# Mutating a nanobody against carbon monoxide dehydrogenase subunit G

The target was carbon monoxide dehydrogenase subunit G.

Target sequence: MKLNYDGQEQINADYDAVWAFINNPEKVAKCLPDVEKLEITGDKSFTAHVKVGVGPVRGRFKFDVGLEPDAENNKMNVNLRGGGLGTAIDLTAGANIAQQQEQTQLDWQGEAVVRGPAATVGARVLDRKARELITHVFAEVKRNIDEEQA

Starting nanobody, numbered sequentially along its chain: QVQLVESGGGLVQAGGSLRLSCTASGRTSDLRNVAWFRQAPGKERDRVSAIFLSSGSTWYHDSVKGRFTISRDNAKNTVYLQMNSLKPEDTAVYYCAARDRGGSVDASSYDYWGQGTQVTVSS

Every structure and binding outcome described here came from computation, not experiment.

## 1. S104Y

Given S104Y, binding was expected to be far weaker than in the starting design, the first baseline. In the binder's CDR3 loop, Ser104 had rested against target Tyr5 and Asp127, between a strand and a helix. With tyrosine there, the nanobody could not be placed reliably on the target, perhaps because the ring was too large for that space. The mutation was dropped.

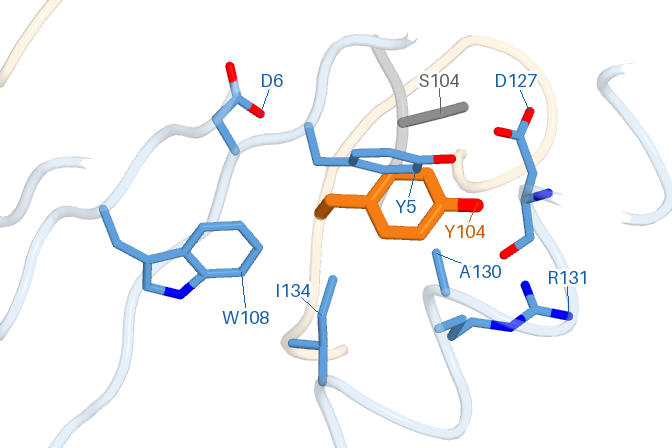
S104Y laid onto the earlier design's pose, with the old side chain gray, the new one orange and target residues, including Tyr5 and Asp127, blue. In every panel, a dashed line is a polar contact in that particular model; only those that persist from model to model count as bonds in the text.

## 2. N33Q

N33Q was flagged for a predicted gain in affinity. Asn33, in the binder's CDR1, had made no consistent contact, whereas Gln33 formed a hydrogen bond to target Asp6. Glutamine carries the same amide on a side chain one methylene longer, which probably brought it within reach of the carboxylate. This variant became the baseline.

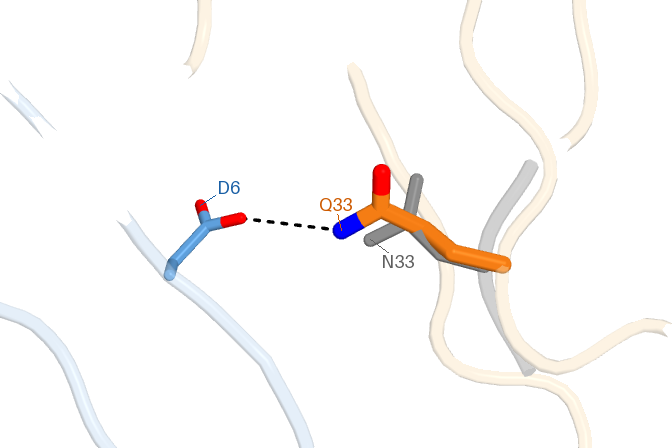
N33Q beside target Asp6.

## 3. F52E/G102R

In mutant F52E/G102R, modelled binding was greatly diminished, and no dependable complex emerged. Binder Phe52, in CDR2, had lain across target Asp6, Gly7 and Gln8, while Gly102, in CDR3, had only grazed the surface. Glutamate replaced a flat ring with a negative charge near an acidic strand, and arginine added considerable bulk. Either could have been responsible, and neither was kept.

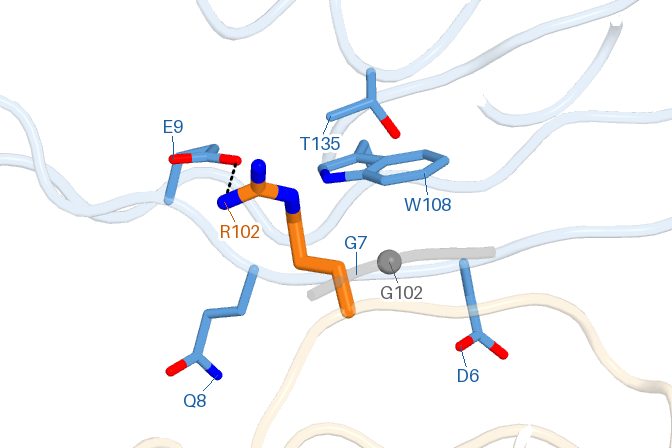
G102R with target Asp6 through Glu9, Trp108 and Thr135.

## 4. Q33H/S57K

With Q33H/S57K, the predicted association deteriorated sharply. Binder Gln33 had hydrogen-bonded to target Asp6, and Ser57 of CDR2 to target Asp107, but the variant had no well-defined binding mode. Although histidine and lysine can both partner a carboxylate, their shapes may not have suited these sites. Their effects could not be separated, and the baseline stood.

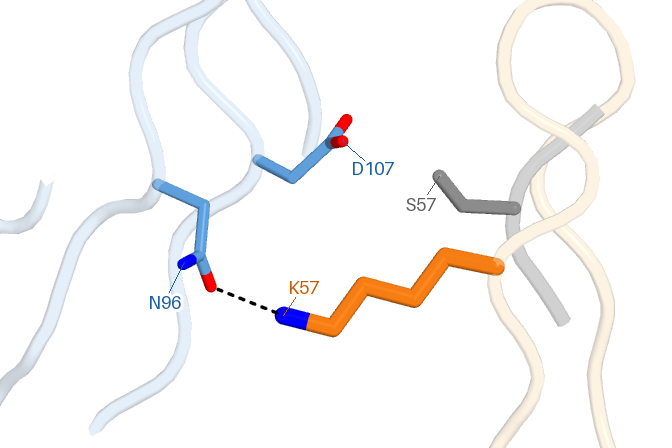
S57K near target Asn96 and Asp107.

## 5. G103D

The G103D variant's computed affinity decreased steeply, and its position on the target became uncertain. Binder Gly103, in CDR3, had formed a main-chain hydrogen bond with the backbone of target Asp6. Glycine permits close approach and unusual backbone angles, so aspartate may have distorted this pairing, been repelled by Asp6, or both. Glycine was retained.

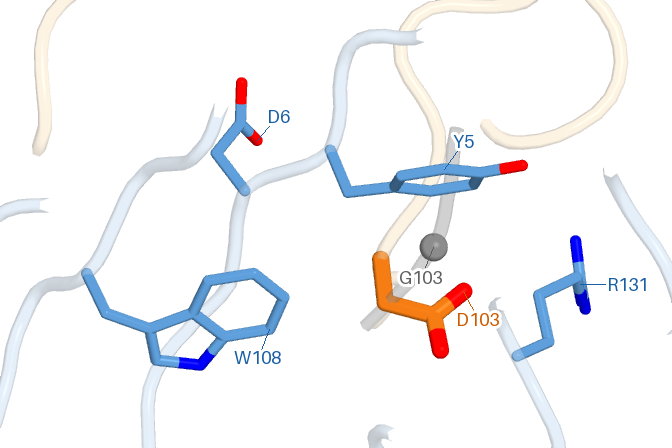
G103D among target Tyr5, Asp6, Trp108 and Arg131.

## 6. S104R

Given S104R, weaker binding was expected. In the baseline, binder Ser104 both touched target Tyr5 and Asp127 and hydrogen-bonded to the latter. Arginine kept the packing but lost the hydrogen bond, and formed no salt bridge in its place. Elsewhere, CDR2 gained contacts with target Gln8 and Asp107, while binder Arg101 stopped packing against target Arg131. Together with S104Y, this suggested a site suited to a small side chain, and serine stayed.

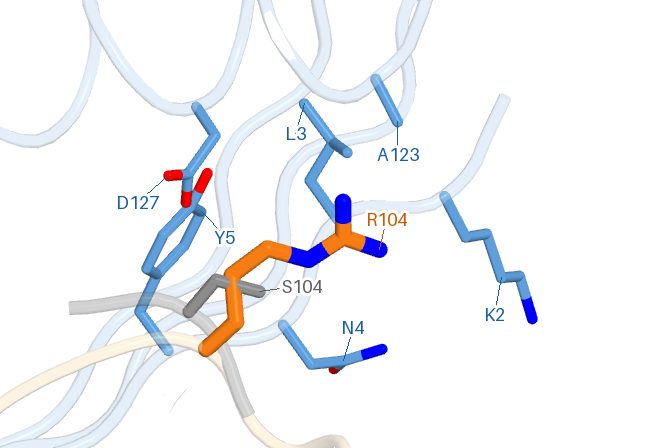
S104R with target Lys2 through Tyr5, Ala123 and Asp127.

## 7. F52Y

F52Y was flagged for a large predicted loss of affinity. It added only a hydroxyl to the binder ring that had covered target Asp6, Gly7 and Gln8, yet no trustworthy bound arrangement remained. The ring may have fitted too snugly to accept another atom, or the hydroxyl may have been buried without a partner. The variant was discarded.

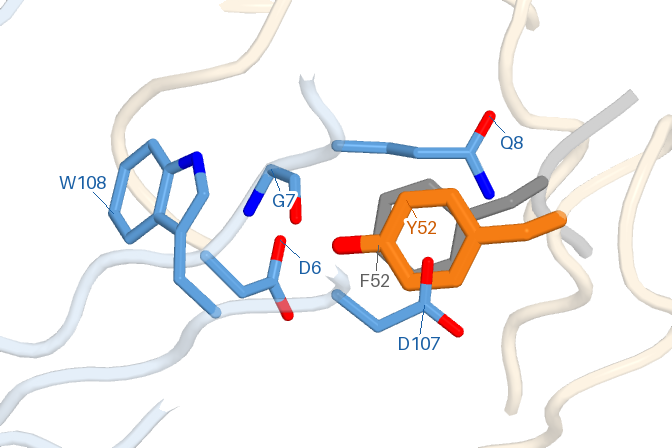
F52Y beside target Asp6, Gly7, Gln8, Asp107 and Trp108.

## 8. S55T

In mutant S55T, modelled binding was diminished. Binder Ser55, in CDR2, had hydrogen-bonded to target Asp107; threonine instead bonded to Gln8 and leaned against Gln105. The binder's neighbouring Ser54 also switched its hydrogen bond from target Gln105 to Gln8. The added methyl group appeared to rearrange this polar network without benefit, and the mutation was not kept.

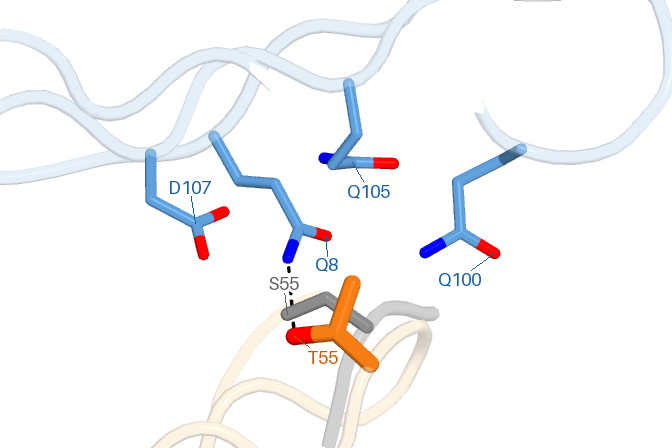
S55T with target Gln8, Gln100, Gln105 and Asp107.

## 9. R99N

With R99N, the computed association deteriorated severely, leaving no reliable placement of the nanobody. Binder Arg99, in CDR3, had held target Asp6 through both a salt bridge and a hydrogen bond to its backbone. Asparagine is neutral and much shorter, so it presumably could not reproduce that grip. Arginine remained.

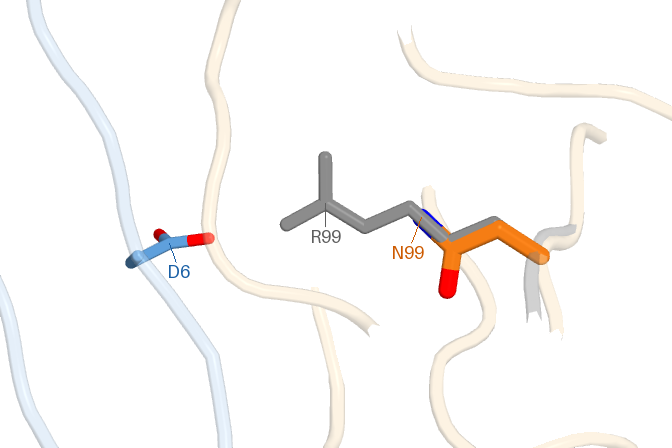
R99N laid onto the earlier design's pose, with target Asp6.

## 10. F52L

The F52L variant's predicted affinity decreased greatly. Whereas binder Phe52 had covered target Asp6, Gly7 and Gln8, leucine touched Gln8 and Asp107. A glycine in a strand leaves the backbone exposed, and a flat aromatic ring probably covered the patch around target Gly7 better than a branched side chain could. Hydrophobicity alone seemed insufficient, and the baseline was unchanged.

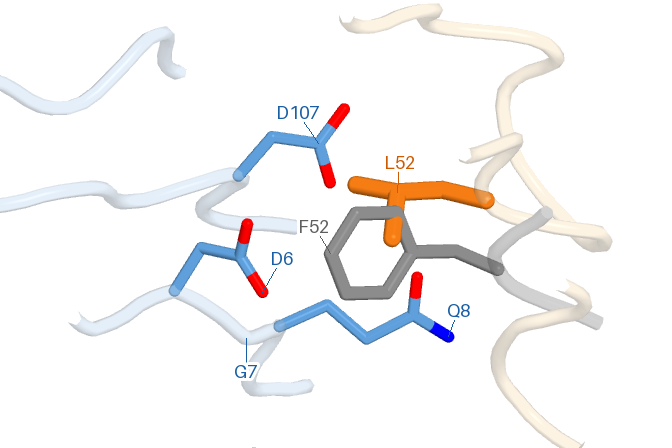
F52L near target Asp6, Gly7, Gln8 and Asp107.

## 11. D100E

Given D100E, binding was expected to improve. Neither aspartate nor glutamate at this position in the binder's CDR3 made a persistent contact with the target, so the contacts did not explain the gain. An effect on the loop's own shape was possible but unproven. D100E joined N33Q in the baseline.

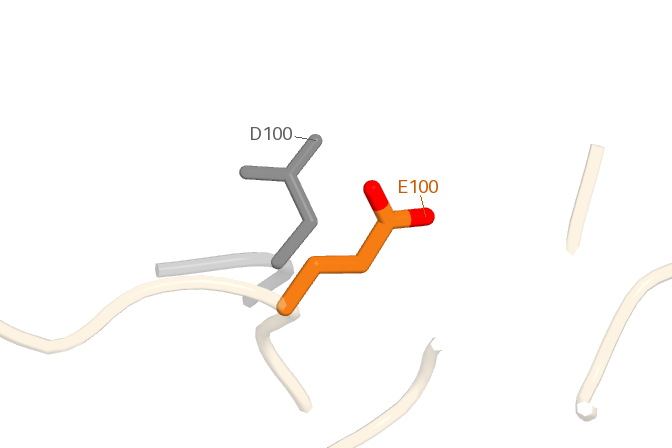
D100E, with no target residue close enough to be drawn.

## 12. F52V/G102A

F52V/G102A was flagged for a large loss of computed affinity. Binder Val52 reached target Gln8 but no longer covered Asp6 or Gly7, while binder Ala102 settled against target Trp108. Elsewhere, binder Ser104 lost its hold on target Asp127, and Ser55 gained a hydrogen bond to target Gln105. F52L made the missing ring a plausible cause, although the alanine's contribution was not isolated. Both mutations were dropped.

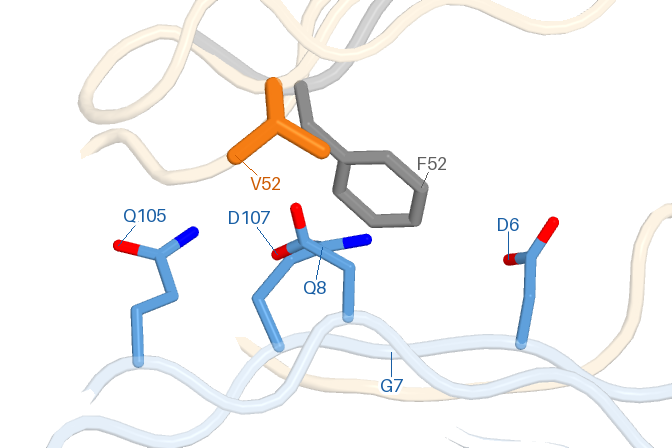
F52V with target Asp6, Gly7, Gln8, Gln105 and Asp107.

## 13. S55T

In mutant S55T, now made on the baseline containing D100E, predicted binding was again diminished. This time binder Thr55 preserved the hydrogen bond to target Asp107 and added packing against Gln105. Loss of that bond therefore could not be the general reason why threonine fared worse, and the contacts offered no other. Serine was retained.

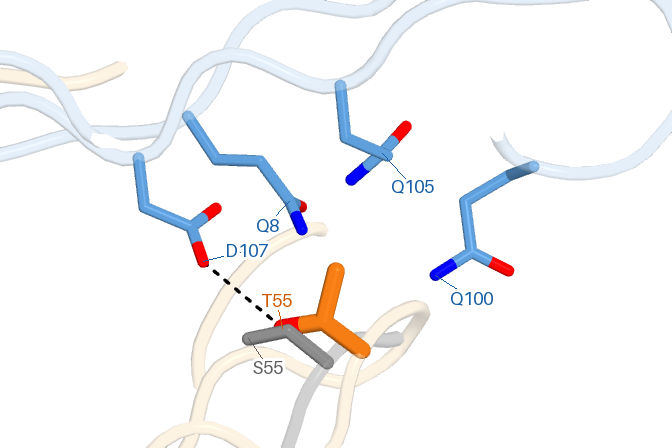
S55T beside target Gln8, Gln100, Gln105 and Asp107.

## 14. R99Y

With R99Y, the modelled association deteriorated drastically, and no convincing complex formed. Tyrosine is large and can donate a hydrogen bond, but it lacks the charge with which binder Arg99 had paired with target Asp6. Since a small and a large neutral replacement had both fared badly, the salt bridge seemed important. The baseline stood.

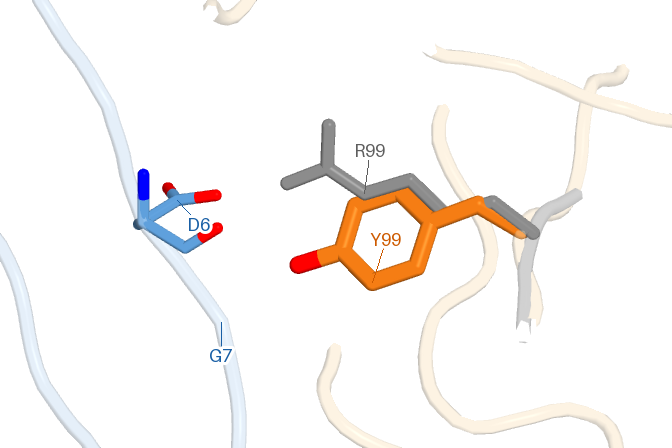
R99Y laid onto the earlier design's pose, with target Asp6 and Gly7.

## 15. R101W

The R101W variant's computed affinity decreased sharply. Binder Arg101, in CDR3, had only brushed target Arg131, whereas tryptophan lay against Arg131 and Ile134 and hydrogen-bonded to Glu9. Replacing a like charge with new contacts would ordinarily look helpful, so these interactions did not account for the loss. The mutation was rejected.

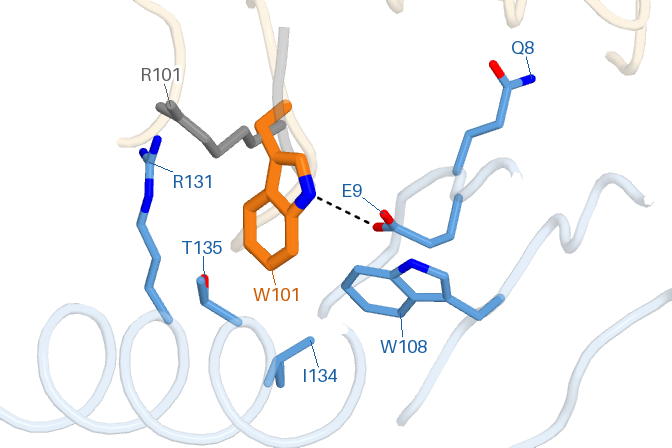
R101W among target residues including Glu9, Trp108, Arg131 and Ile134.

## 16. S109T

Given S109T, much weaker binding was expected. Serine and threonine at this position in the binder's CDR3 both made only glancing contact with target Arg131, leaving the result unexplained by the interface. The branched side chain might have disturbed the loop's conformation. Ser109 stayed.

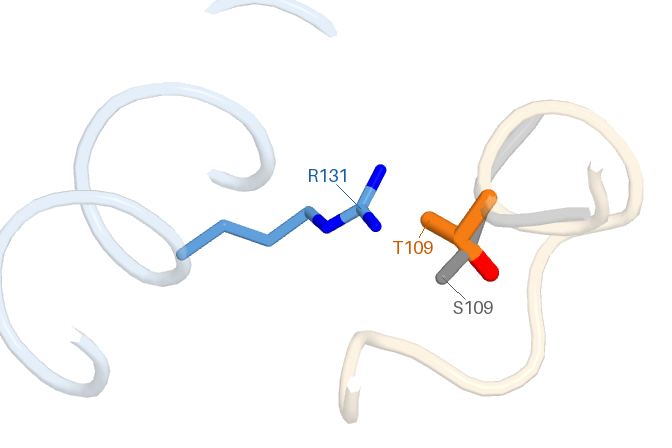
S109T near target Arg131.

## 17. S57T/G102N

S57T/G102N was flagged for a predicted affinity gain. Binder Thr57 kept serine's hydrogen bond to target Asp107 and also packed against that residue. Where binder Gly102 had merely skimmed the target, Asn102 nestled against Gly7 and Trp108 and hydrogen-bonded to Glu9 and the backbone of Gln8. An amide can both donate and accept hydrogen bonds, which plausibly suited this strand.

Meanwhile, binder Ser104 lost its contacts with target Asp127, and binder Asp106 no longer sat near that same negative charge, possibly easing repulsion. Neither mutation was tested alone, so the gain belonged to the pair, and both entered the baseline.

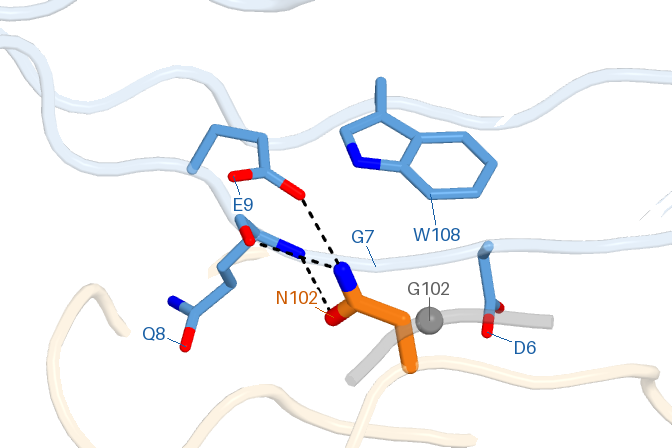
G102N with target Asp6 through Glu9 and Trp108.

## 18. S55T

In mutant S55T, made on the baseline that now included S57T/G102N, modelled binding was diminished once more. Binder Thr55 kept the hydrogen bond to target Asp107 and pressed against Gln105 and Asp107, while binder Val105 gained contact with target Tyr5. The contacts did not explain the loss, although its recurrence suggested that a branched side chain suited this part of CDR2 poorly. Serine was kept.

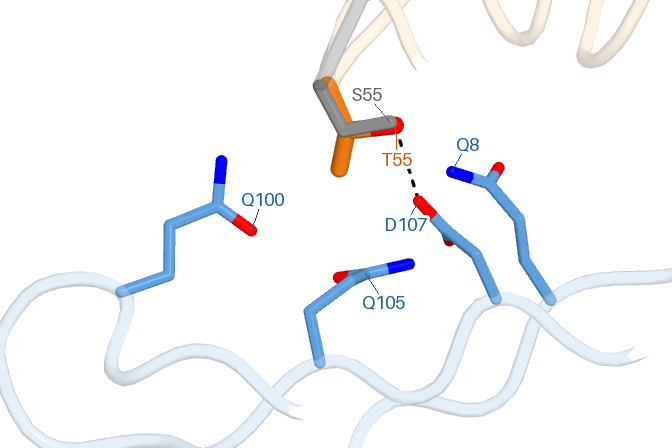
S55T among target Gln8, Gln100, Gln105 and Asp107.

## The final design and what the target wants

The best design was variant 17, carrying N33Q/S57T/D100E/G102N. It was predicted to bind far better than the starting nanobody, and its interface was modelled with confidence.

Final sequence: QVQLVESGGGLVQAGGSLRLSCTASGRTSDLRQVAWFRQAPGKERDRVSAIFLSSGTTWYHDSVKGRFTISRDNAKNTVYLQMNSLKPEDTAVYYCAARERNGSVDASSYDYWGQGTQVTVSS

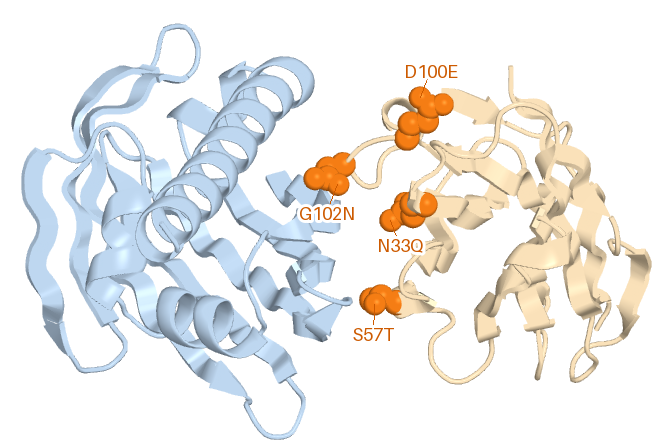
The whole final complex, with the target pale blue, the binder pale orange and the side chains that differ from the start as orange spheres.

The predictions favored a binder built around the target strand from Asn4 to Glu9. Target Asp6 was central, taking salt bridges from binder Arg99 and framework Arg47, and a hydrogen bond from the long amide of Gln33. Binder Gly103 and Val105 paired backbone to backbone with target Asp6 and Asn4, respectively, while the unsubstituted ring of binder Phe52 covered the stretch around target Gly7.

Around this core, the predictions favored small hydroxyl side chains in CDR2: Ser54 facing target Gln8 and Gln105, and Ser55 and Thr57 facing target Asp107. Binder Thr57 was favored jointly with the amide of Asn102, and Glu100 was preferred without any steady target contact.

The predictions argued against replacing the binder's Phe52, removing the charge of Arg99, putting an acid at position 103, adding bulk at 101 or 104, and using threonine at 55 or 109. Overall, they favored positive charge at target Asp6 and closely sized side chains along its strand over simply adding contacts.